The target is a DUF4123 domain-containing protein from Ramlibacter, and this is the chain we work with: MASFGEIWTGLKQAGGGTPYLLVDCAGLDAGAAALPRGACTELECLFTGDLADELADVAPYLGRVKAFEGEVPGVAEDLLKRQVGMLVVVPPAPDGEAPTFSQLHRHFRKFNVVYDPEGKPLFFRYYDPRVIVEVLSVLEPQQLDAFFGPIDSLVLVDGEARTVRCYRQGGKLAVQG
The binder is a minibinder of 63 residues, and it starts out like this: MDEKLKKFIEEHSNIAGFILEIAERLAKKKGDDSPEKVLEIFEELIKALSPELYKKYKEEIKQ

Folding the sequences together gives this model.
């Protein structure tokens, strides 16, 4: 079983830059006021428009981690252990064309909301680490590719309280942990 | 499948139908695809993945 520290060190040594944090604000006691703004260079709500205005304290947020050192690893580890966050790792680009913050933000927004026949929003909580690994483990290859998009891997504490790294391999979910 | 559950799935097919398919696949992967196990997994997933839909589910099915 890999520890958070081993995974974090591996991300740093891989040289692809800092990862992102996906944070479930609903799991933070003080809502948006408790977001790890000091640990991120960019940190934005994944809801937009009226939903963001009304639901900011319970929304998912995407943040770009600012550094591998200092307070950051402790902040990230705490969020993962509390199952209110996960790391999102993007691949190093062969020619410097890694996905931008905006592109990753737009990617996740695709999965937030579906509407019922009465036009009311039904939220889809893909950012819940307790269940998302099992969901991903049984997706068809095309569904898995659509969800991962520009993502190389996810790091989270799953429903069995294991710290895992999830990635695509051969059209299926691979889980290391 | 219960007729009330079938109607609920049809009314919310894009999210409830997706979650039911996932529950069925997980049950099969775990070696127990009985209707009872599928429903157990479905309820756990809907509660975690779509709390507002779970609230509707409880009101329409569990009442």
């Amino acid at each position: 079983m890999a520890s958070f520290g081993e995974i974090w060190t591996g991300l740093k040594q891989a040289g692809g830059g800092t990862p992102y944090l996906l944070v479930d604000c609903a799991g933070l006691d003080a809502g948006a006021a408790a977001l790890p703004r000091g640990a991120c260079t960019e940190l934005e709500c994944l809801f937009t428009g009226d939903l963001a205005d009304e639901l900011a304290d319970v929304a998912p947020y995407l943040g770009r981690v600012k550094a591998f050192e200092g307070e950051v690893p402790g902040v990230a580890e705490d969020l993962l252990k509390r199952q209110v966050g996960m790391l999102v790792v993007v691949p190093p680009a062969p020619d410097g064309e890694a996905p931008t913050f905006s592109q990753l933000h737009r990617h996740f927004r695709k999965f937030n909301v579906v509407y019922d026949p009465e036009g009311k929003p039904l939220f889809f909580r893909y950012y819940d680490p307790r269940v998302i690994v099992e969901v991903l483990s049984v997706l068809e290859p095309q569904q898995l590719d659509a969800f991962f998009g520009p993502i190389d891997s996810l790091v989270l504490v799953d429903g069995e309280a294991r710290t895992v790294r999830c990635y695509r391999q051969g059209g299926k979910l691979a889980v290391q942990g | 499948m219960d007729e009330k559950l079938k109607k609920f799935i049809e009314e919310h097919s894009n999210i409830a139908g997706f979650i039911l398919e996932i529950a069925e696949r997980l049950a099969k992967k775990k070696g127990d695809d009985s209707p009872e196990k599928v429903l157990e997994i479905f309820e756990e997933l809907i509660k975690a993945l779509s709390p507002e839909l779970y609230k509707k589910y409880k009101e329409e099915i569990k009442q």

Everything I describe, the structures as well as the gains and losses in binding, is calculated by a model; none of it is measured in the lab.

Let's look at the site. On the target, strands supply Val114, Asp116, Pro121, Leu122 and Phe123. Helices supply Glu134, Val135, Ser137, Val138 and Gln143, and loops add Pro117, Phe124, Arg125, Asp128, Val131, Leu139 and Glu140. So it is a greasy surface with charges around it.

The binder covers it mainly with helix 2. There, Ile15, Phe18, Ile22 and Leu26 meet the target's hydrophobic residues, while Arg25 pairs with Glu140 and Lys30 with Glu134. Further along the chain, Ala48 and Leu49 sit against Val131, the Ser50 side chain hydrogen-bonds to the backbone of Phe123, and Lys56 pairs with Asp116. Each design below changes two residues of the parent sequence, meaning the best design so far.

The first design is I15W + S50D, one mutation on helix 2 and one in the loop after helix 3. Predicted affinity decreases sharply, and the parent sequence stays. In the parent, Ile15 rests on Val114 and Phe124, and Ser50 holds the Phe123 backbone. With both residues changed, the model can't place the binder reliably. Trp is much larger than Ile, so it may simply not fit here, but Asp50 could be equally to blame.

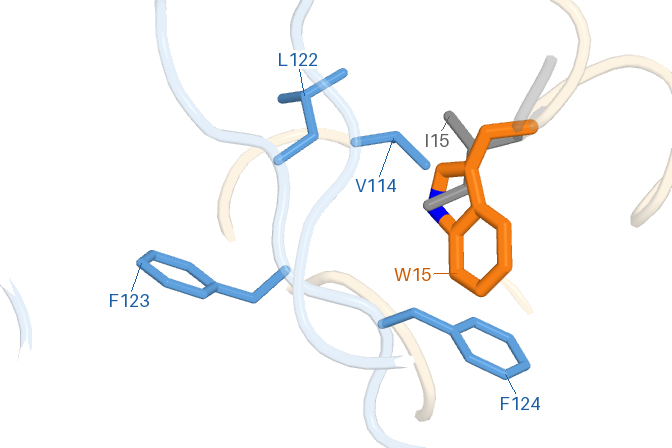
I15W laid onto the parent pose, with the old side chain in gray, the new one in orange, and target residues Val114, Leu122, Phe123 and Phe124 in blue. Throughout, dashed lines are the polar contacts of just the one model drawn; the text goes by what most predictions agree on, which may be fewer bonds.

Next comes E11R + L53I, on helices 1 and 4. The calculation sees essentially no change, so the parent sequence is kept. Residue 11 only grazes the target's Pro117, before and after. Residue 53 lies against Leu122 as Leu and still does as Ile, presumably because the two are alike in size and greasiness. Nearby, Ile15 trades Phe124 for Leu122, and Lys56 ends up near the target's Lys120, a like charge.

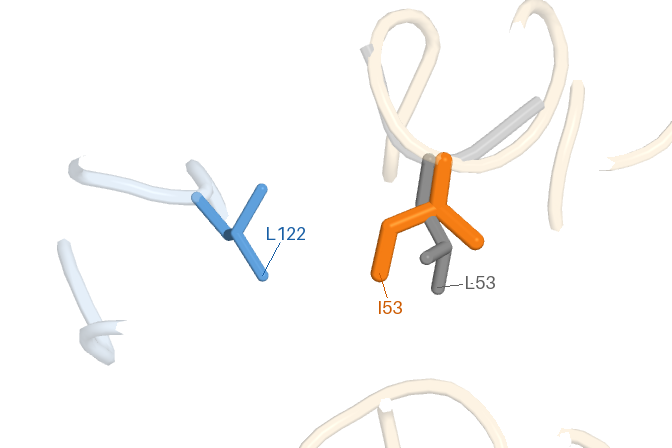
L53I beside target residue Leu122.

Now K29H + L53W, on helices 2 and 4. This design scores far below the parent sequence, which remains in place. Lys29 normally hydrogen-bonds to Ser137, and Leu53 covers Leu122. In the variant, neither contact can be read with any confidence. Since Ile is tolerated at 53, the sheer bulk of Trp may be a problem, though K29H has not been tested apart from it.

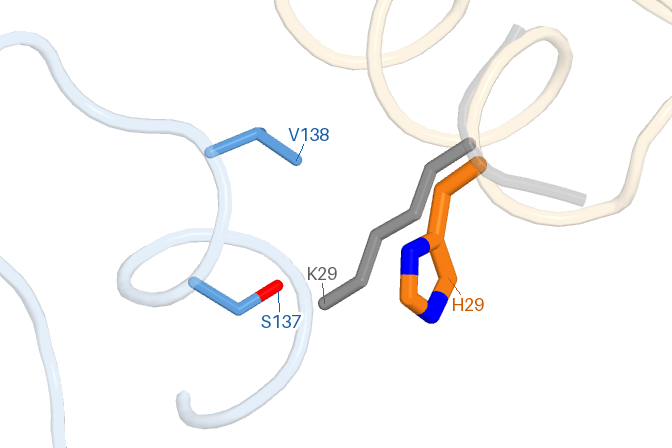
K29H laid onto the parent pose, near target residues Ser137 and Val138.

The next design is L45I + S50N, both around the end of helix 3. It is strongly disfavored by the calculation, and we stay with the parent sequence. Leu45 makes only light contact with Val131 and Val135, while Ser50 has its hydrogen bond to the Phe123 backbone. The predicted pose becomes unreliable. Both replacements are chemically mild, and the contacts don't tell us which one does the harm.

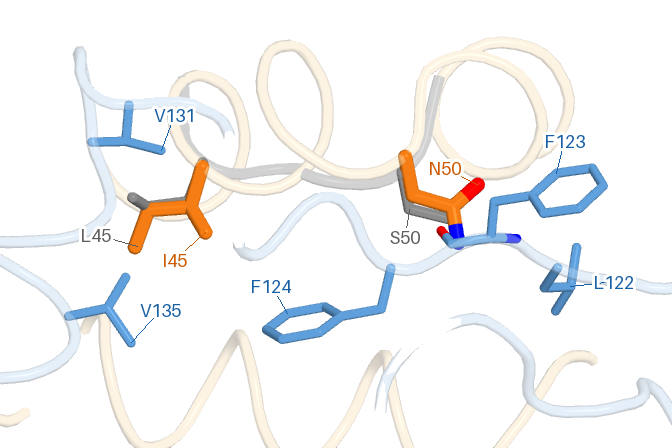
S50N and L45I laid onto the parent pose, with target residues Leu122, Phe123, Phe124, Val131 and Val135.

K30R + E52Q follows, on helices 2 and 4. Predicted affinity increases clearly, and this design becomes the parent sequence. Arg30 keeps the salt bridge to Glu134 that Lys30 had. Glu52 only brushed Leu122, whereas Gln52 now lies against Phe123. A side chain that is polar but uncharged may suit that spot better than a charged one. Ile15 loses Phe124 along the way, and the gain can't be divided between the two mutations.

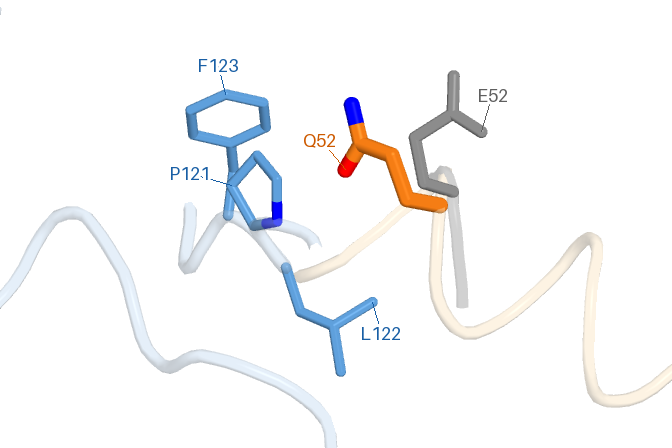
E52Q near target residues Pro121, Leu122 and Phe123.

On the new parent we try L26F + K56H, on helices 2 and 4. The pair is predicted to diminish binding severely, so the parent sequence holds. Leu26 packs against Glu134 and Val138, and Lys56 pairs with Asp116 while also touching Leu122. The variant gives no dependable picture of either. His is less reliably charged than Lys, which may weaken the pairing with Asp116, but the larger Phe26 is just as much a suspect.

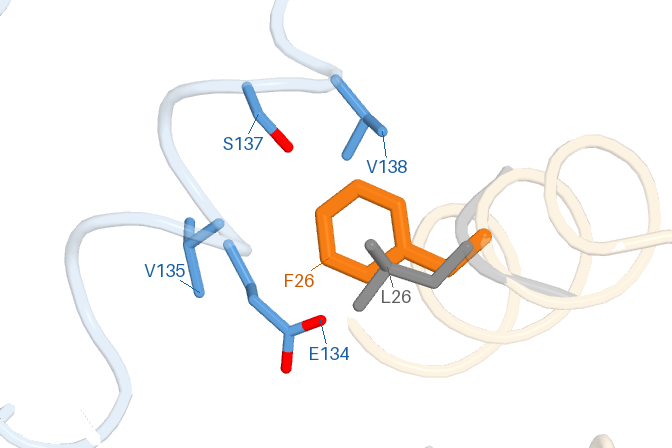
L26F laid onto the parent pose, near target residues Glu134, Val135, Ser137 and Val138.

Then N14A + I22M, both on helix 2. This one scores far below the parent sequence, which we keep. Yet the contacts look healthy: residue 14 still touches Val114, residue 22 still covers Val135 and Val138, and Leu45 even picks up Val131. So the contacts don't explain the loss. It's a useful warning that a full list of contacts doesn't guarantee a good prediction.

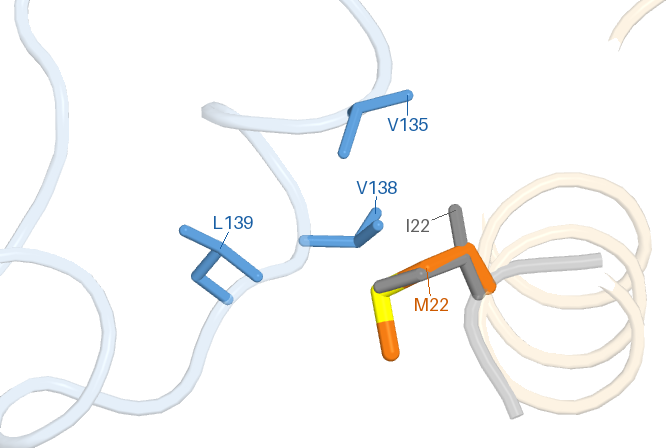
I22M against target residues Val135, Val138 and Leu139.

L49I + K56R takes us to helices 3 and 4. Predicted affinity falls a long way, and the parent sequence is unchanged. Leu49 packs on Phe124 and Val131, and its backbone hydrogen-bonds with that of Arg125; Lys56 has its salt bridge to Asp116. The model loses its grip on both regions. Ile is as greasy as Leu, and Arg is as positive as Lys, so neither greasiness nor charge accounts for this result.

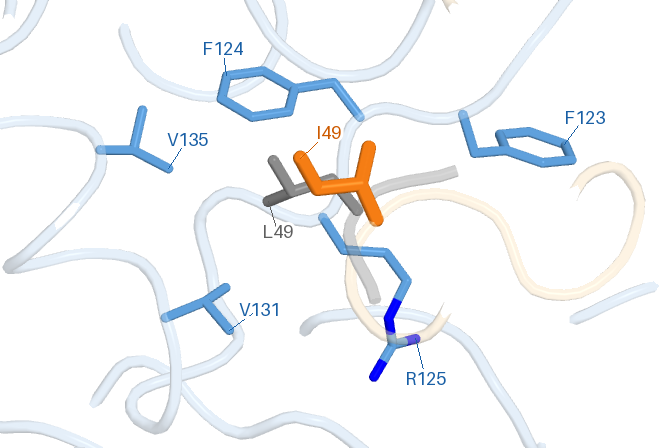
L49I laid onto the parent pose, with target residues Phe123, Phe124, Arg125, Val131 and Val135.

Here is H12L + K56G, the first in the loop before helix 2, the second on helix 4. The calculation disfavors it heavily, leaving the parent sequence where it was. His12 had only light contact with Asp116 and Leu122, while Lys56 had its salt bridge to Asp116. Afterwards, neither position holds a stable contact with the target. Gly has no side chain to pair with Asp116, which probably contributes, though H12L may matter too.

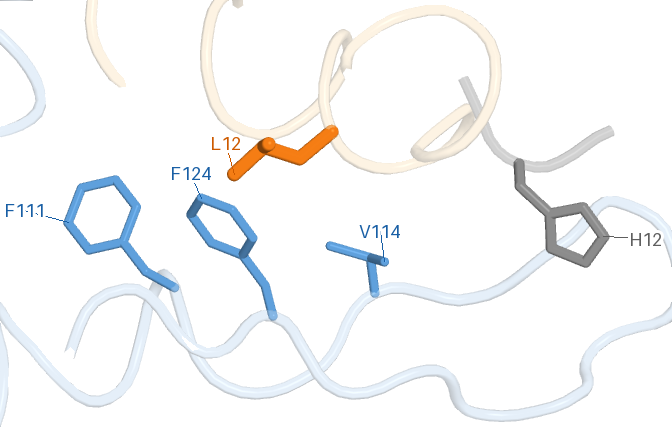
H12L, with the old binder laid onto the new pose, near target residues Phe111, Val114 and Phe124.

Q52R + L53E changes two neighbors on helix 4. Binding is predicted to drop steeply, and the parent sequence survives. Gln52 lies on Phe123; Arg52 leaves it and merely skims Pro121. Leu53 grazes Leu122, and Glu53 presses closer to it. Putting a charged group against a greasy leucine is a likely mismatch. Ile15 and Leu45 gain contacts with Phe124 and Val131, but that doesn't rescue the design.

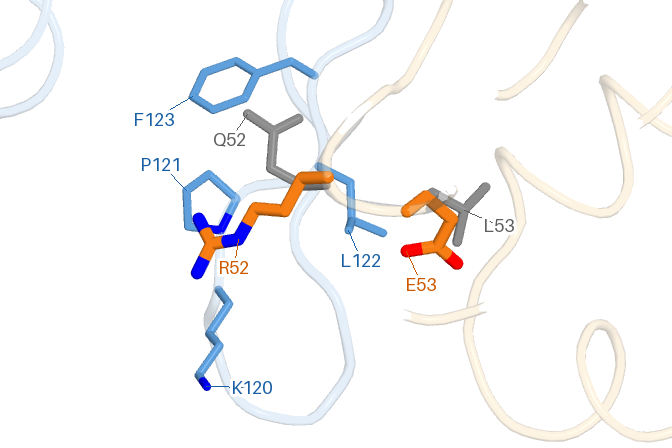
Q52R and L53E near target residues Lys120, Pro121, Leu122 and Phe123.

With R25Y + Q52L, we change helices 2 and 4. The design lands far below the parent sequence, so nothing is carried forward. Arg25 is a busy residue: it pairs with Glu140, hydrogen-bonds to Gln143 and to the backbone of Val138, and packs on Val138 as well. None of this can be traced confidently in the variant. Tyr carries no positive charge for Glu140, a plausible part of the loss, with Q52L as a possible accomplice.

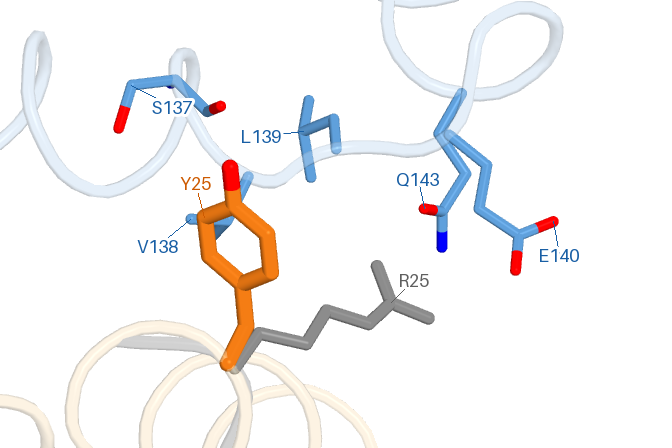
R25Y laid onto the parent pose, with target residues Ser137, Val138, Leu139, Glu140 and Gln143.

F18G + K29I puts both mutations on helix 2. Predicted affinity decreases by a wide margin; the parent sequence stands. Phe18 packs on Phe124 and Leu139, and Lys29 hydrogen-bonds to Ser137. The variant's pose can't be trusted at either place. Gly offers no ring to cover those greasy residues, and Ile can't make a side-chain hydrogen bond, so either mutation might be costly.

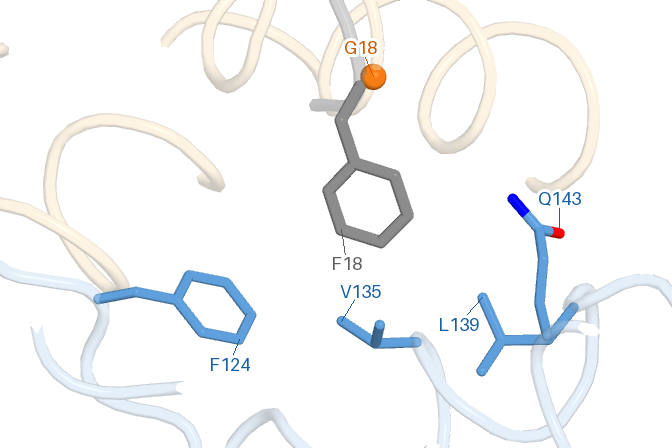
F18G laid onto the parent pose, near target residues Phe124, Val135, Leu139 and Gln143.

Consider A48V + S50N, at the end of helix 3 and just beyond it. It fares much worse in the calculation, and the parent sequence is retained. On paper nothing is lost. Residue 48 keeps its backbone hydrogen bond to Arg125 and its packing on Val131, and adds Asp128. Asn50 still reaches the Phe123 backbone, and Asn14 gains a hydrogen bond to the backbone of Tyr115. These contacts give no reason for the drop.

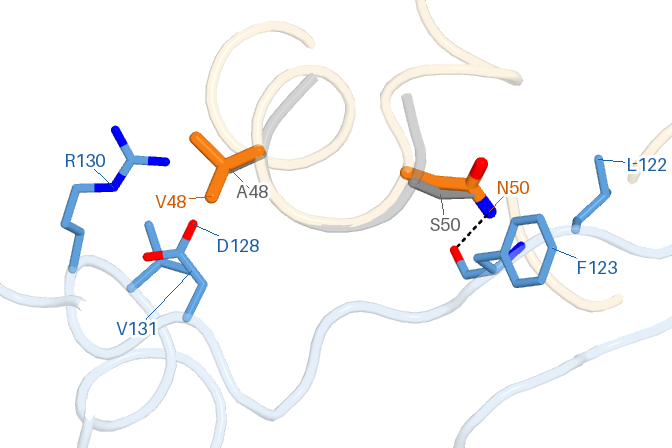
A48V and S50N near target residues Leu122, Phe123, Asp128, Arg130 and Val131.

Back on helix 2, we have I15A + R30L. The pair is predicted to weaken binding greatly, so we return to the parent sequence. Ile15 sits on Val114, and Arg30 pairs with Glu134; in the variant, both contacts become uncertain. Leu has no charge to offer Glu134, which may explain part of the loss. The smaller Ala15 could also contribute.

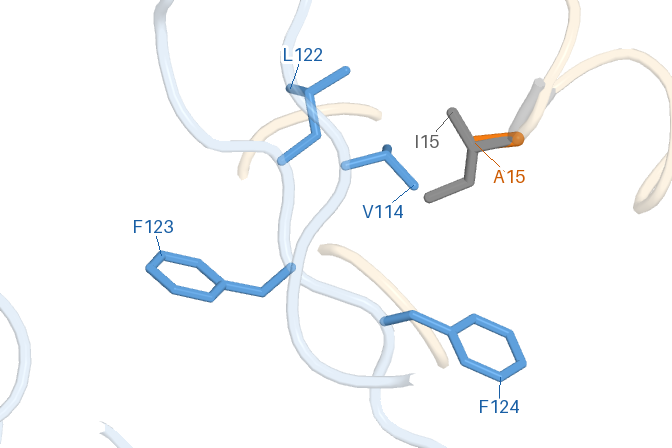
I15A laid onto the parent pose, with target residues Val114, Leu122, Phe123 and Phe124.

F18V + L49R touches helices 2 and 3. The calculation disfavors it strongly, and the parent sequence is kept. Phe18 and Leu49 both pack on Phe124, with Leu139 also under Phe18 and Val131 also under Leu49. The model no longer settles on a clear arrangement. Arg49 would bring charge to a greasy patch, a probable handicap, but Val18 is also a much smaller side chain than Phe.

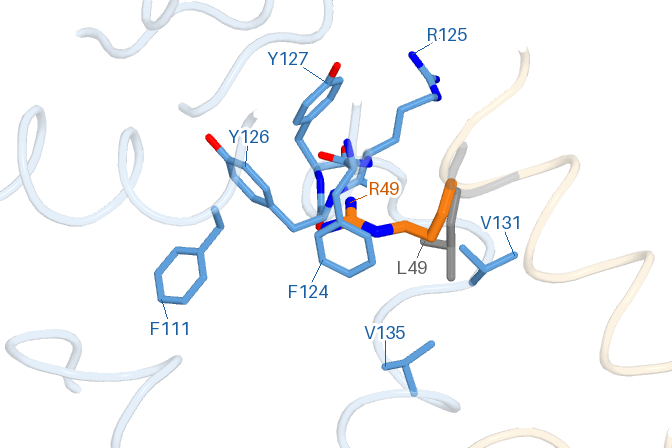
L49R laid onto the parent pose, near target residues Phe111, Phe124, Arg125, Tyr126, Tyr127, Val131 and Val135.

N14E + I22V revisits two helix 2 positions. This design scores clearly above the parent sequence and replaces it. Glu14 still touches Val114, and Val22 still covers Val135 and Val138. Around them, Phe18 adds Val135 and Arg25 adds packing on Glu140. Perhaps position 22 suits a compact, branched side chain better than the long Met, but the two mutations arrive together and the credit stays shared.

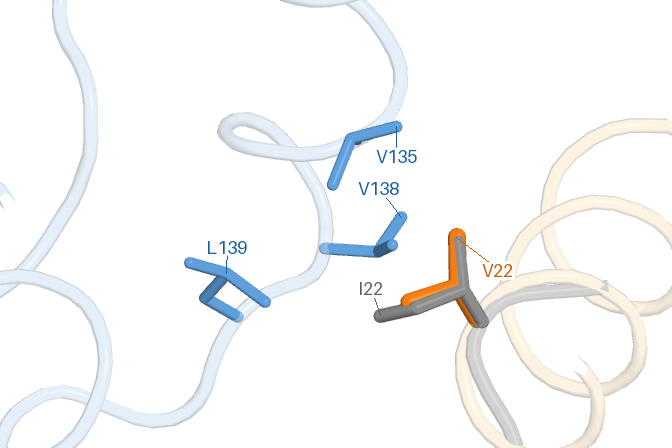
I22V against target residues Val135, Val138 and Leu139.

E11K + A48H pairs helix 1 with helix 3. Predicted affinity stays about level, so the parent sequence is not replaced. Lys11 now rests on Pro117, which Glu11 merely grazed. His48 keeps the backbone hydrogen bond to Arg125 and the contact with Val131, and adds Arg130. Gln52 gains hydrogen bonds to the backbones of Pro121 and Phe123. Evidently, extra contacts need not boost the predicted binding.

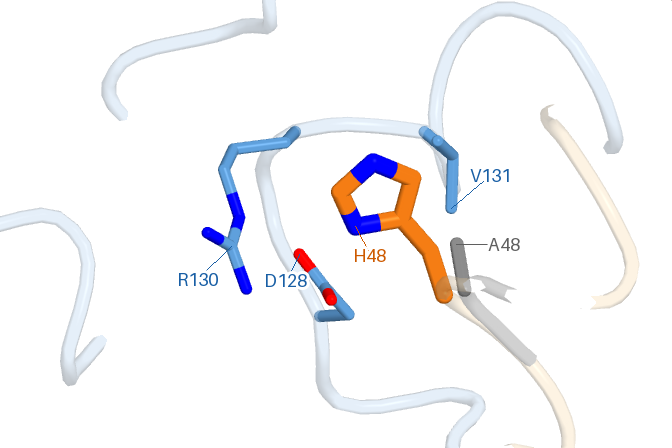
A48H near target residues Asp128, Arg130 and Val131.

That leaves the design with N14E, I22V, K30R and E52Q as the overall best, predicted to bind far better than the starting binder: MDEKLKKFIEEHSEIAGFILEVAERLAKKRGDDSPEKVLEIFEELIKALSPQLYKKYKEEIKQ

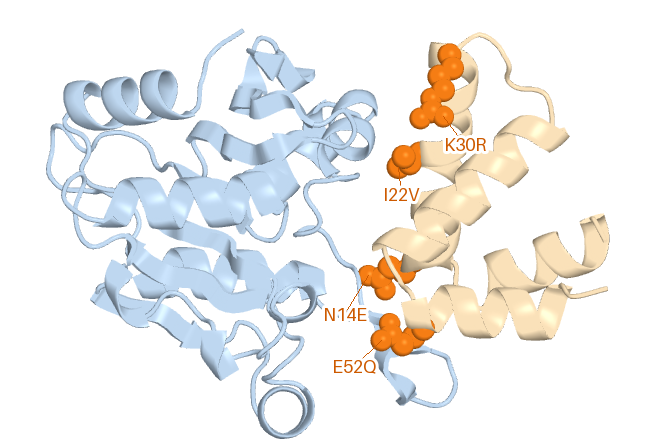
The whole complex, with the target in pale blue, the binder in pale orange, and the side chains that differ from the start as orange spheres.

So what does this target want from a binder? The predictions favor a greasy stripe along helix 2: Ile at 15, Phe at 18, Val at 22 and Leu at 26, facing Val114, Phe124, Val135, Val138 and Leu139. Leu49 extends it toward Phe124 and Val131. Every replacement tried at 15, 18, 26 and 49 comes with a large predicted loss, always alongside a second mutation.

Around that stripe, they favor positive charge opposite the target's acids: Arg25 for Glu140, Arg30 for Glu134, Lys56 for Asp116. Lys29 and Ser50 are best left alone, as each appears only in losing pairs when changed. At 52, polar and neutral Gln does well, while Arg and Leu turn up in losing designs. At 14, Glu is in a winning pair and Ala in a losing one, for reasons the contacts don't show.

Some positions are forgiving. Residue 11 accepts Arg or Lys, 53 accepts Ile, and 48 accepts His, all without a predicted gain.

What to avoid, then, with the caution that paired mutations demand: Trp or a charge at 53, a charge at 49, and the loss of a positive partner at 25, 30 or 56. And don't judge a design by its contacts alone, because several keep theirs and still score far below the parent.